The binder covered a surface made of strands and loops on its target, a GFA family protein from Phenylobacterium. Several arginines lay across this surface, among nonpolar side chains and beside a proline-rich stretch near the end of the chain.

Target sequence: MSEPANVRVCHCRLCQRWTGAPFFARAIFLAETFEWSGETTSAETSPRIVRRSCARCGTPLFACPNDPPARIGVAIATCDDRDALTPTVHIWTSAKVGWLSLDDGLDQDLETYVARPPRS

Starting sequence of the 94-residue minibinder: NNVREVGGIKIYSLEDFELIVDEKKGKVFIRYEGQEYRFPSKLMPLLRWVFESALENPSAQRKVAEFLPVMPEGKLSEKEIDEAILDMMDMLMP

A model of the two together, with the target as the first chain:
């Protein structure tokens, strides 16, 4: 498996609703380096983002731009090497569930992901 | 308001930037501070996706605009442009 561009934990309401969990951890890869097999179902629950789940069990698997799908965000919990996919940032912490304390020392972006370092 | 069409050309306004998409002629460029920055036509779908997505996400608009690959003096390499676009896409993926 190639190295991800970033690994993030998203606290946004759409990720919470899609997964049924209080947050969603995912690794971002170039789509051309990722292969999957098996039947999936899709939902476009936010503009221009397609979310795919396993057709058999409903497990959320990955999300990507609808056209072109240049990047793909893969659910780390579904990866065999999930312990090696270490998040570096929490995003959308403005929508984090109130009972969860984040004491892991990771960067926190209140809303969208901010690339590091930024370009100008 | 932020998306308009003039003579078959689509114009997307994001902060102080305008993305100009001319599908008939295969031209895509960004207008900023009185200058035009033309991009390879293969990047048209990616740039369109970024502008359309940013316009629907007000919290990301300023941050995405900071990553737009425009430079008044020196030219960015193709790799630098590609990386900037991918970074902007990463910011717009929840």
């Amino acid at each position: 498996m190639s190295e991800p561009a970033n690994v993030r934990v998203c606290h946004c309401r759409l990720c919470q609703r899609w997964t049924g969990a209080p947050f969603f951890a995912r690794a971002i890869f170039l789509a051309e380096t990722f292969e999957w097999s098996g039947e999936t179902t899709s939902a476009e629950t936010s503009p221009r983002i397609v979310r795919r789940s396993c057709a058999r069990c409903g497990t959320p698997l990955f999300a990507c731009p609808n056209d072109p799908p240049a990047r793909i965000g893969v659910a780390i919990a579904t990866c065999d090497d999930r312990d090696a996919l270490t998040p570096t940032v929490h995003i959308w912490t403005s929508a984090k569930v109130g009972w969860l304390s984040l004491d892991d020392g990771l960067d926190q972006d209140l809303e969208t992901y901010v690339a590091r370092p930024p370009r100008s | 308001n932020n998306v308009r069409e003039v003579g078959g050309i689509k114009i997307y306004s994001l902060e102080d930037f305008e993305l100009i998409v001319d599908e008939k002629k295969g031209k895509v460029f960004i207008r900023y501070e009185g200058q035009e920055y033309r991009f390879p036509s293969k990047l048209m779908p990616l740039l369109r996706w970024v502008f359309e997505s940013a316009l629907e996400n007000p919290s990301a608009q300023r941050k995405v605009a900071e990553f737009l690959p425009v430079m008044p003096e020196g030219k960015l390499s193709e790799k630098e442009i590609d990386e900037a676009i991918l970074d902007m896409m990463d910011m717009l993926m929840p």

All structures and outcomes here were computed, with each verdict resting on how a prediction model scored the interface and none on an experiment.

At the start, binder helix 1 lay against target P47, R48, I49, P65 and P68, and helix 2 ran along the target's tail from E111 to P118. Helix 3 and the binder's closing loop met the strands bearing target N6, R8, R26 and R71. Each variant was built on the best design so far, the incumbent, and compared with it. Substitutions always refer to the binder.

The first variant combined S53W, E56Q and M91S, and the modelled interface deteriorated sharply. The model could not place it with confidence, so only the old contacts offered clues. Binder S53 and E56 had held target R48 by a hydrogen bond and a salt bridge, while M91 had packed on target Y113 and V114. Losing a hydroxyl, a charge or a long nonpolar side chain could each have mattered.

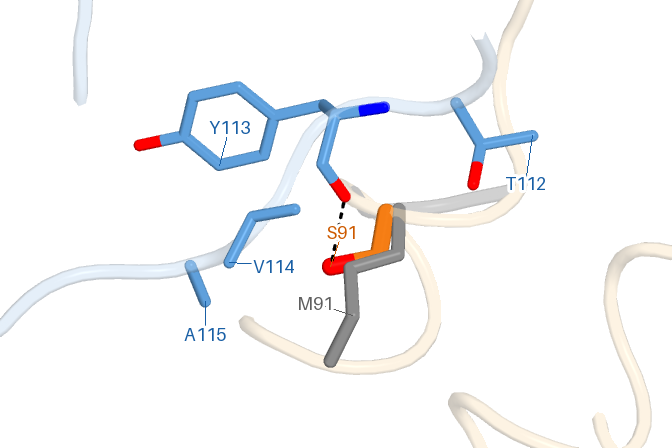
M91S beside target T112 to A115, with the old side chain gray, the new one orange and target residues blue, as in all the close-ups. In every panel, a dashed line is a polar contact in that particular model; the description keeps to bonds found in a majority of the models.

E83K, in helix 3, was superior by the score and became the incumbent. Neither glutamate nor lysine made a steady contact with the target. Elsewhere, the backbone of binder P94 gained a hydrogen bond to target R8, and binder A60 left target T112. These shifts did not clearly explain the gain.

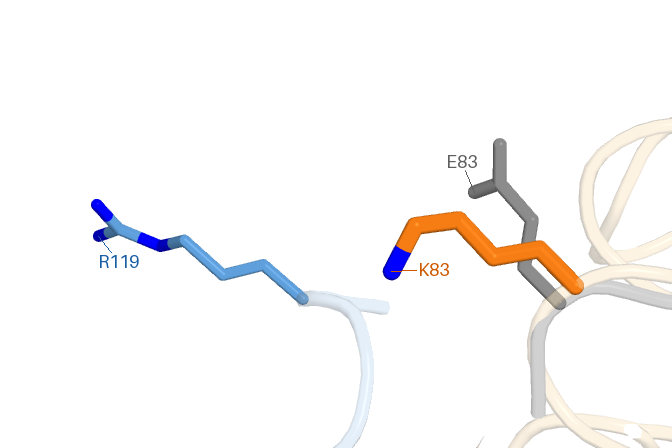
E83K, shown with target R119.

With E56W, F67Y and P94N, the variant was far inferior and had no reliable pose. Tryptophan could not replace binder E56's salt bridge to target R48. Tyrosine added a hydroxyl to a ring that had lain along target A115 to P118, and asparagine replaced a proline that had packed on target I49. Their separate costs were unknown.

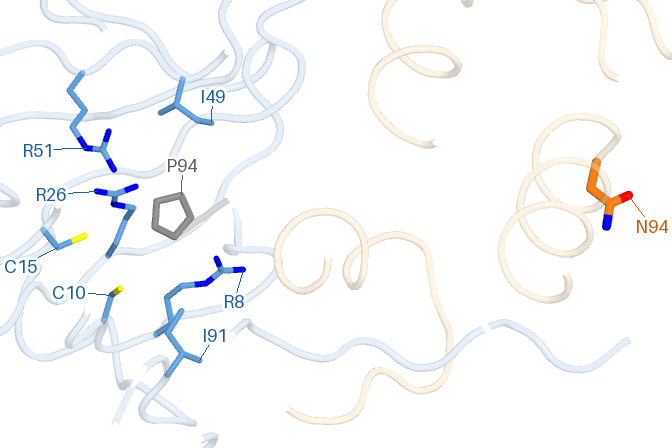
P94N laid onto the earlier design's pose, near target R8, R26, I49 and R51.

N57S, S59D and M93L together made the modelled interface deteriorate. Binder S59, in helix 2, had hydrogen-bonded to target E111, and aspartate put a negative charge beside that glutamate, a plausible source of repulsion. Binder L93 kept methionine's contacts and added target I49, while position 57 lost only a glancing touch on target T112. Binder F67 and V70 also lost some packing on the target's tail.

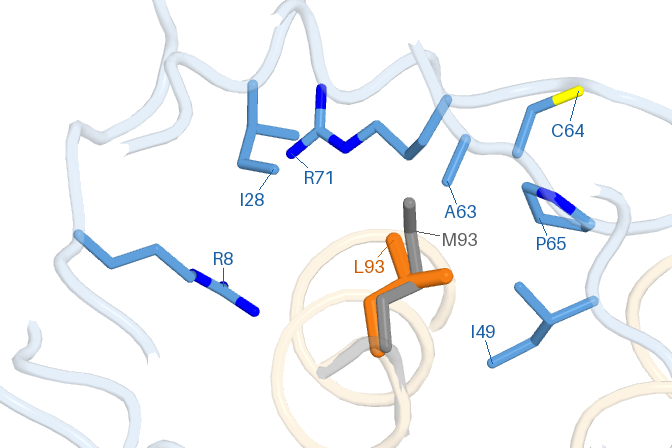
M93L among target R8, I28, I49, P65 and R71.

The set S53W, S59H and F67L proved far inferior by the score. No trustworthy arrangement emerged. The substitutions removed the serines bonded to target R48 and E111, along with the ring on the target's tail. This was the second steep drop involving S53W, so a bulky indole may have been hard to fit beside target R48, although it was never tested alone.

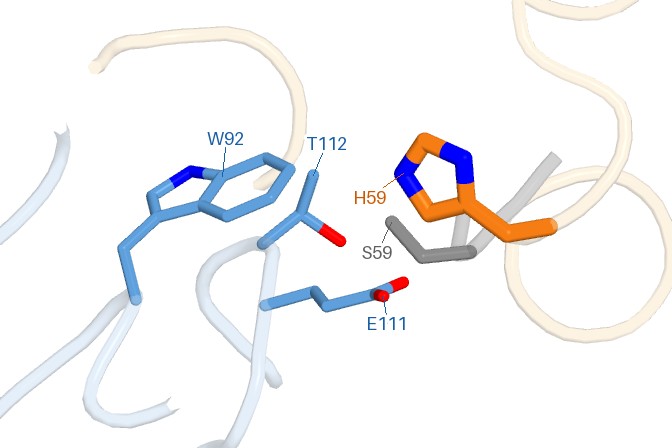
S59H beside target W92, E111 and T112.

When F67W was made by itself, the modelled interface deteriorated. The helix 2 tryptophan still packed on target A115, R116 and P117, but no longer on P118. Binder V70 also lost target P118, and binder M91 lost target V114. Aromatic rings generally sit well against prolines, but the larger ring apparently disturbed the fit of its neighbours.

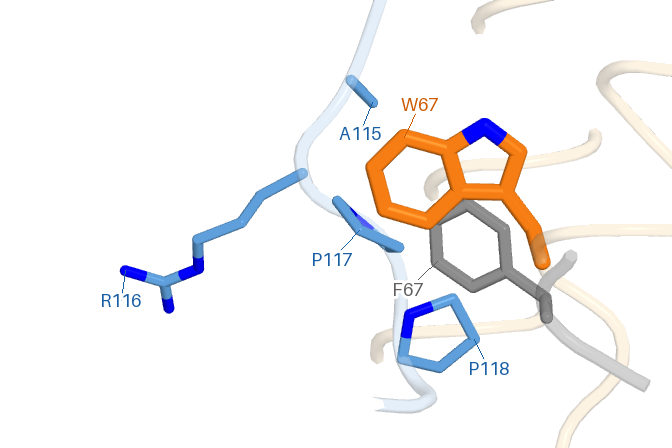
F67W against target A115, R116, P117 and P118.

D90E, also alone, was far inferior to the incumbent. The helix 3 glutamate kept the hydrogen bond to target N6, the backbone bond to R8, the salt bridge with R71 and the packing on Y113, and it added packing on I28 and R71. However, binder L86 lost target L30, and binder P94 lost its bond to target R8. The extra methylene may have crowded a site suited to aspartate, though the contacts hardly accounted for so large a drop.

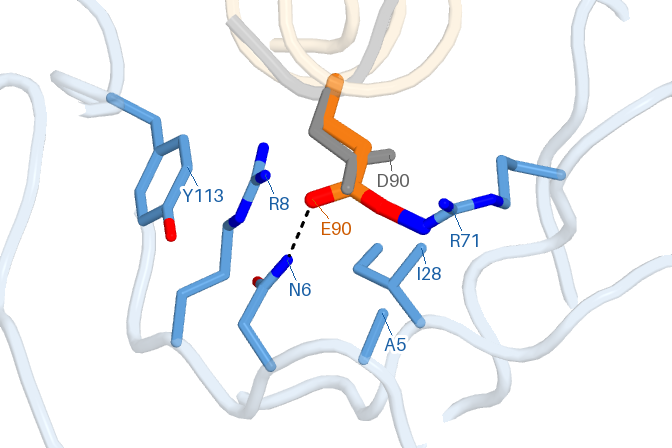
D90E among target N6, R8, I28, R71 and Y113.

A variant carrying F67M, M89I and M91Q was inferior by the score. Binder M67 made no steady contact where the ring had covered target A115 to P118. In helix 3, I89 traded target P65 and A70 for R71, and Q91 replaced packing on target Y113 to A115 with hydrogen bonds to that stretch's backbone. Binder V70 and D87 also lost their hold on the tail. The new polar bonds probably did not repay the lost packing.

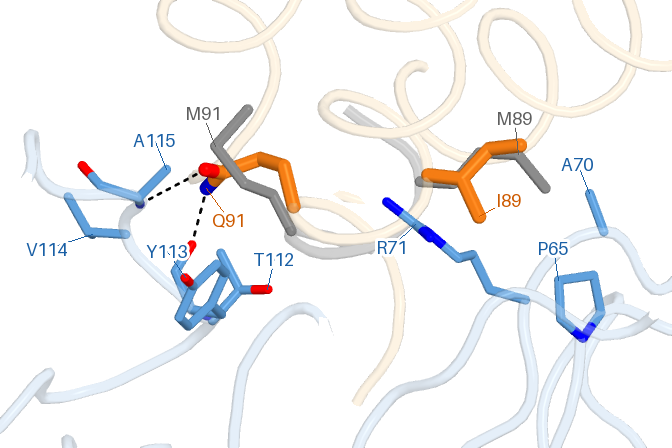
M91Q and M89I, with target P65, A70, R71 and T112 to A115.

S59A, L86F and M93I improved the modelled interface, and all three joined E83K in the incumbent. Binder A59 gave up the hydrogen bond to target E111 but packed on both E111 and W92, so a small nonpolar group may have suited that spot. Binder F86 touched target L30 and R71, as leucine had. I93 kept its backbone bond to target R8 and its packing on P65, but left R71. Binder S53's bond to target R48 also disappeared. No single substitution could be given the credit.

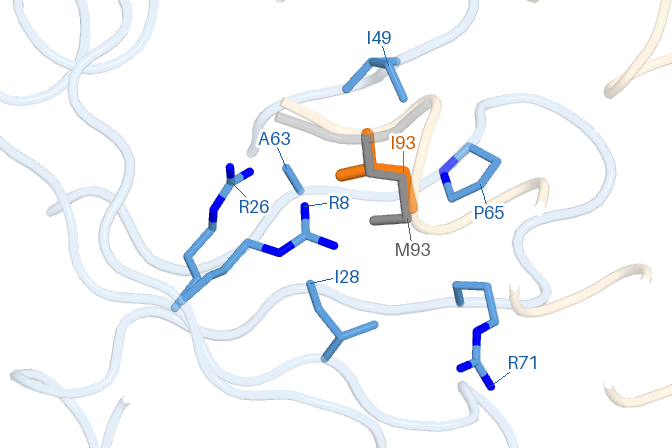
M93I near target R8, I28, I49, P65 and R71.

Under the single substitution E52T, the modelled interface deteriorated severely, and the binder's position became uncertain. In the incumbent, this helix 1 glutamate had both packed on target R48 and formed a salt bridge with it. Threonine is short, uncharged and less favourable in a helix, so the loss of reach, charge or helix stability could have been responsible.

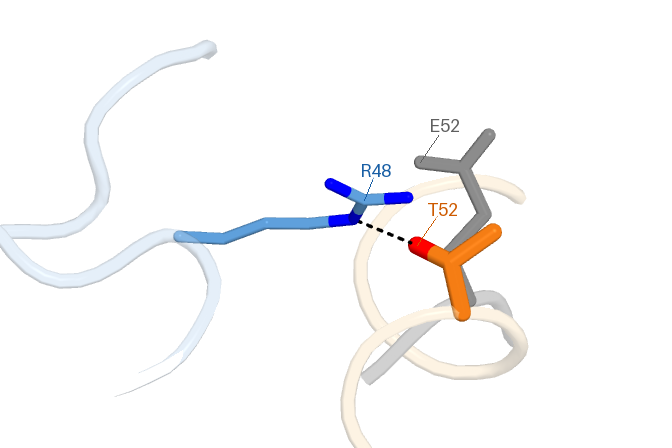
E52T beside target R48.

E52W, E56V and L76M gave a far inferior variant, for which the model found no dependable placement. Both binder glutamates that had paired with target R48 were gone, and the loop leucine on target P118 had changed too. Given the E52T result, replacing E52 might have been enough.

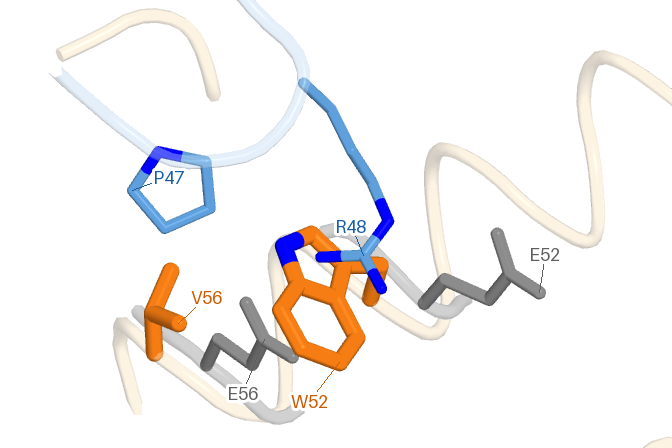
E52W and E56V laid onto the earlier design's pose, with target P47 and R48.

After M91V, L92W and I93D, the modelled interface deteriorated greatly and no convincing pose remained. Valine shortened the side chain that had packed on target Y113 to A115, and tryptophan added bulk where binder L92 had only grazed target I49. Aspartate put a charge where isoleucine had packed on target P65. Any of these could have upset the fit of the binder's C-terminal end.

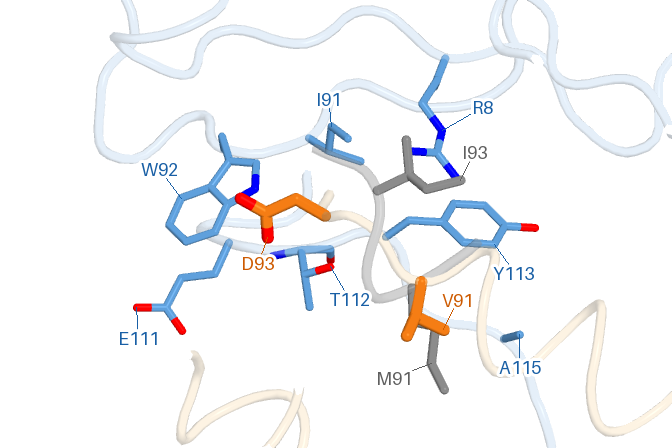
I93D and M91V laid onto the earlier design's pose, near target R8, I91, W92, T112, Y113 and A115.

K63H, P72L and F86L were together superior by the score and were carried forward. In helix 2, H63 packed on target V114, where lysine had made no steady contact, while position 72 had no steady partner before or after. Position 86 returned to leucine, still on target L30 and R71. Binder D87 traded packing on target A115 for a salt bridge with R71, and binder D90 gained packing on that arginine. The added contacts could explain the gain, but the three effects were not separated.

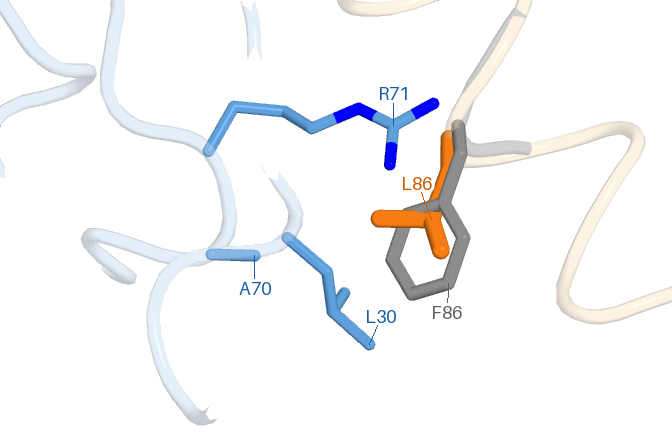
F86L with target L30, A70 and R71.

The combination of E56R, V70Q and M91I was far inferior and could not be positioned reliably. Arginine turned the salt bridge with target R48 into a likely repulsion. Glutamine put a polar group where binder V70 had packed on target P118, and branched isoleucine replaced the flexible methionine along target Y113 to A115.

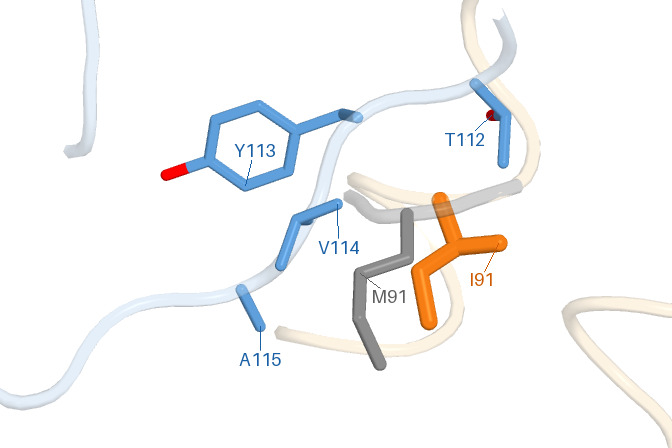
M91I beside target T112, Y113, V114 and A115.

P45K, E52D and L86V made the modelled interface deteriorate steeply. Binder K45 kept the packing on target P68 and added a salt bridge to D67. Binder D52 packed on target R48 and formed a salt bridge that this incumbent's glutamate lacked. Meanwhile, the shorter V86 lost target L30, and binder L76 lost target P118. Lost packing may have contributed, and new ion pairs were no guarantee of a better prediction.

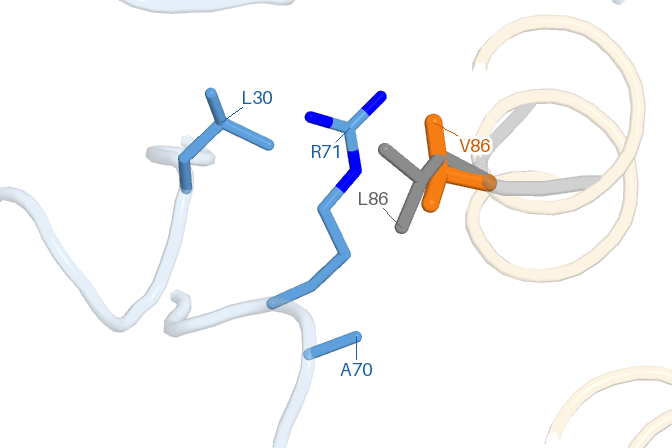
L86V with target L30, A70 and R71.

With D90E, L92Q and P94L, the result was far inferior by the score. Binder E90 added a salt bridge to target R8 and packing on I28, but left Y113. L94 reached target L14, R51 and W92, while Q92 barely met the target, like the leucine before it. Binder W49 lost its bond to the backbone of target R48, and binder A59 and H63 lost their packing on target E111 and V114, although H63 found other partners. Since D90E alone had cost heavily, it was the likeliest cause.

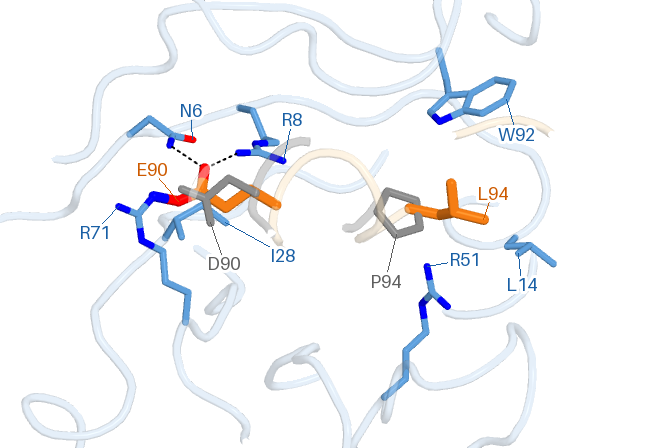
D90E and P94L among target N6, R8, L14, I28, R51, R71 and W92.

The best design overall was the incumbent established by K63H, P72L and F86L. It differed from the start by S59A, K63H, P72L, E83K and M93I, was far superior to it by the score, and had a confidently predicted interface.

Final sequence: NNVREVGGIKIYSLEDFELIVDEKKGKVFIRYEGQEYRFPSKLMPLLRWVFESALENPAAQRHVAEFLPVMLEGKLSEKEIDKAILDMMDMLIP

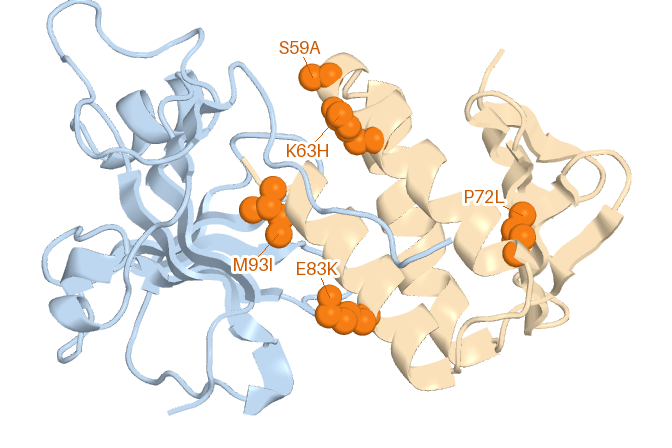
The whole final complex, with the target pale blue, the binder pale orange and side chains that differ from the start as orange spheres.

The predictions favored a binder that held this target in three places. Around target R48, they favored glutamate at binder position 52, supported by W49, S53 and E56. Every variant that replaced E52 or E56 fared far worse, though only E52 was changed alone.

Along the target's tail, they favored mostly nonpolar packing: phenylalanine at binder 67 on target A115 to P118, V70 and L76 on target P118, and methionine at 91 on target Y113 to A115. Alanine at 59 and histidine at 63 belonged to improving combinations, as did the return to leucine at 86. Lysine at 83 helped without a steady contact.

On the strands, they favored aspartate at binder 90 for target N6, R8 and R71, with D87 also pairing with R71. Leucine or phenylalanine at 86 reached target L30, and a nonpolar residue at 93 covered target P65. The clearest things to avoid were threonine at 52, tryptophan at 67 and glutamate at 90, and probably also bulk at 53 and a negative charge facing target E111.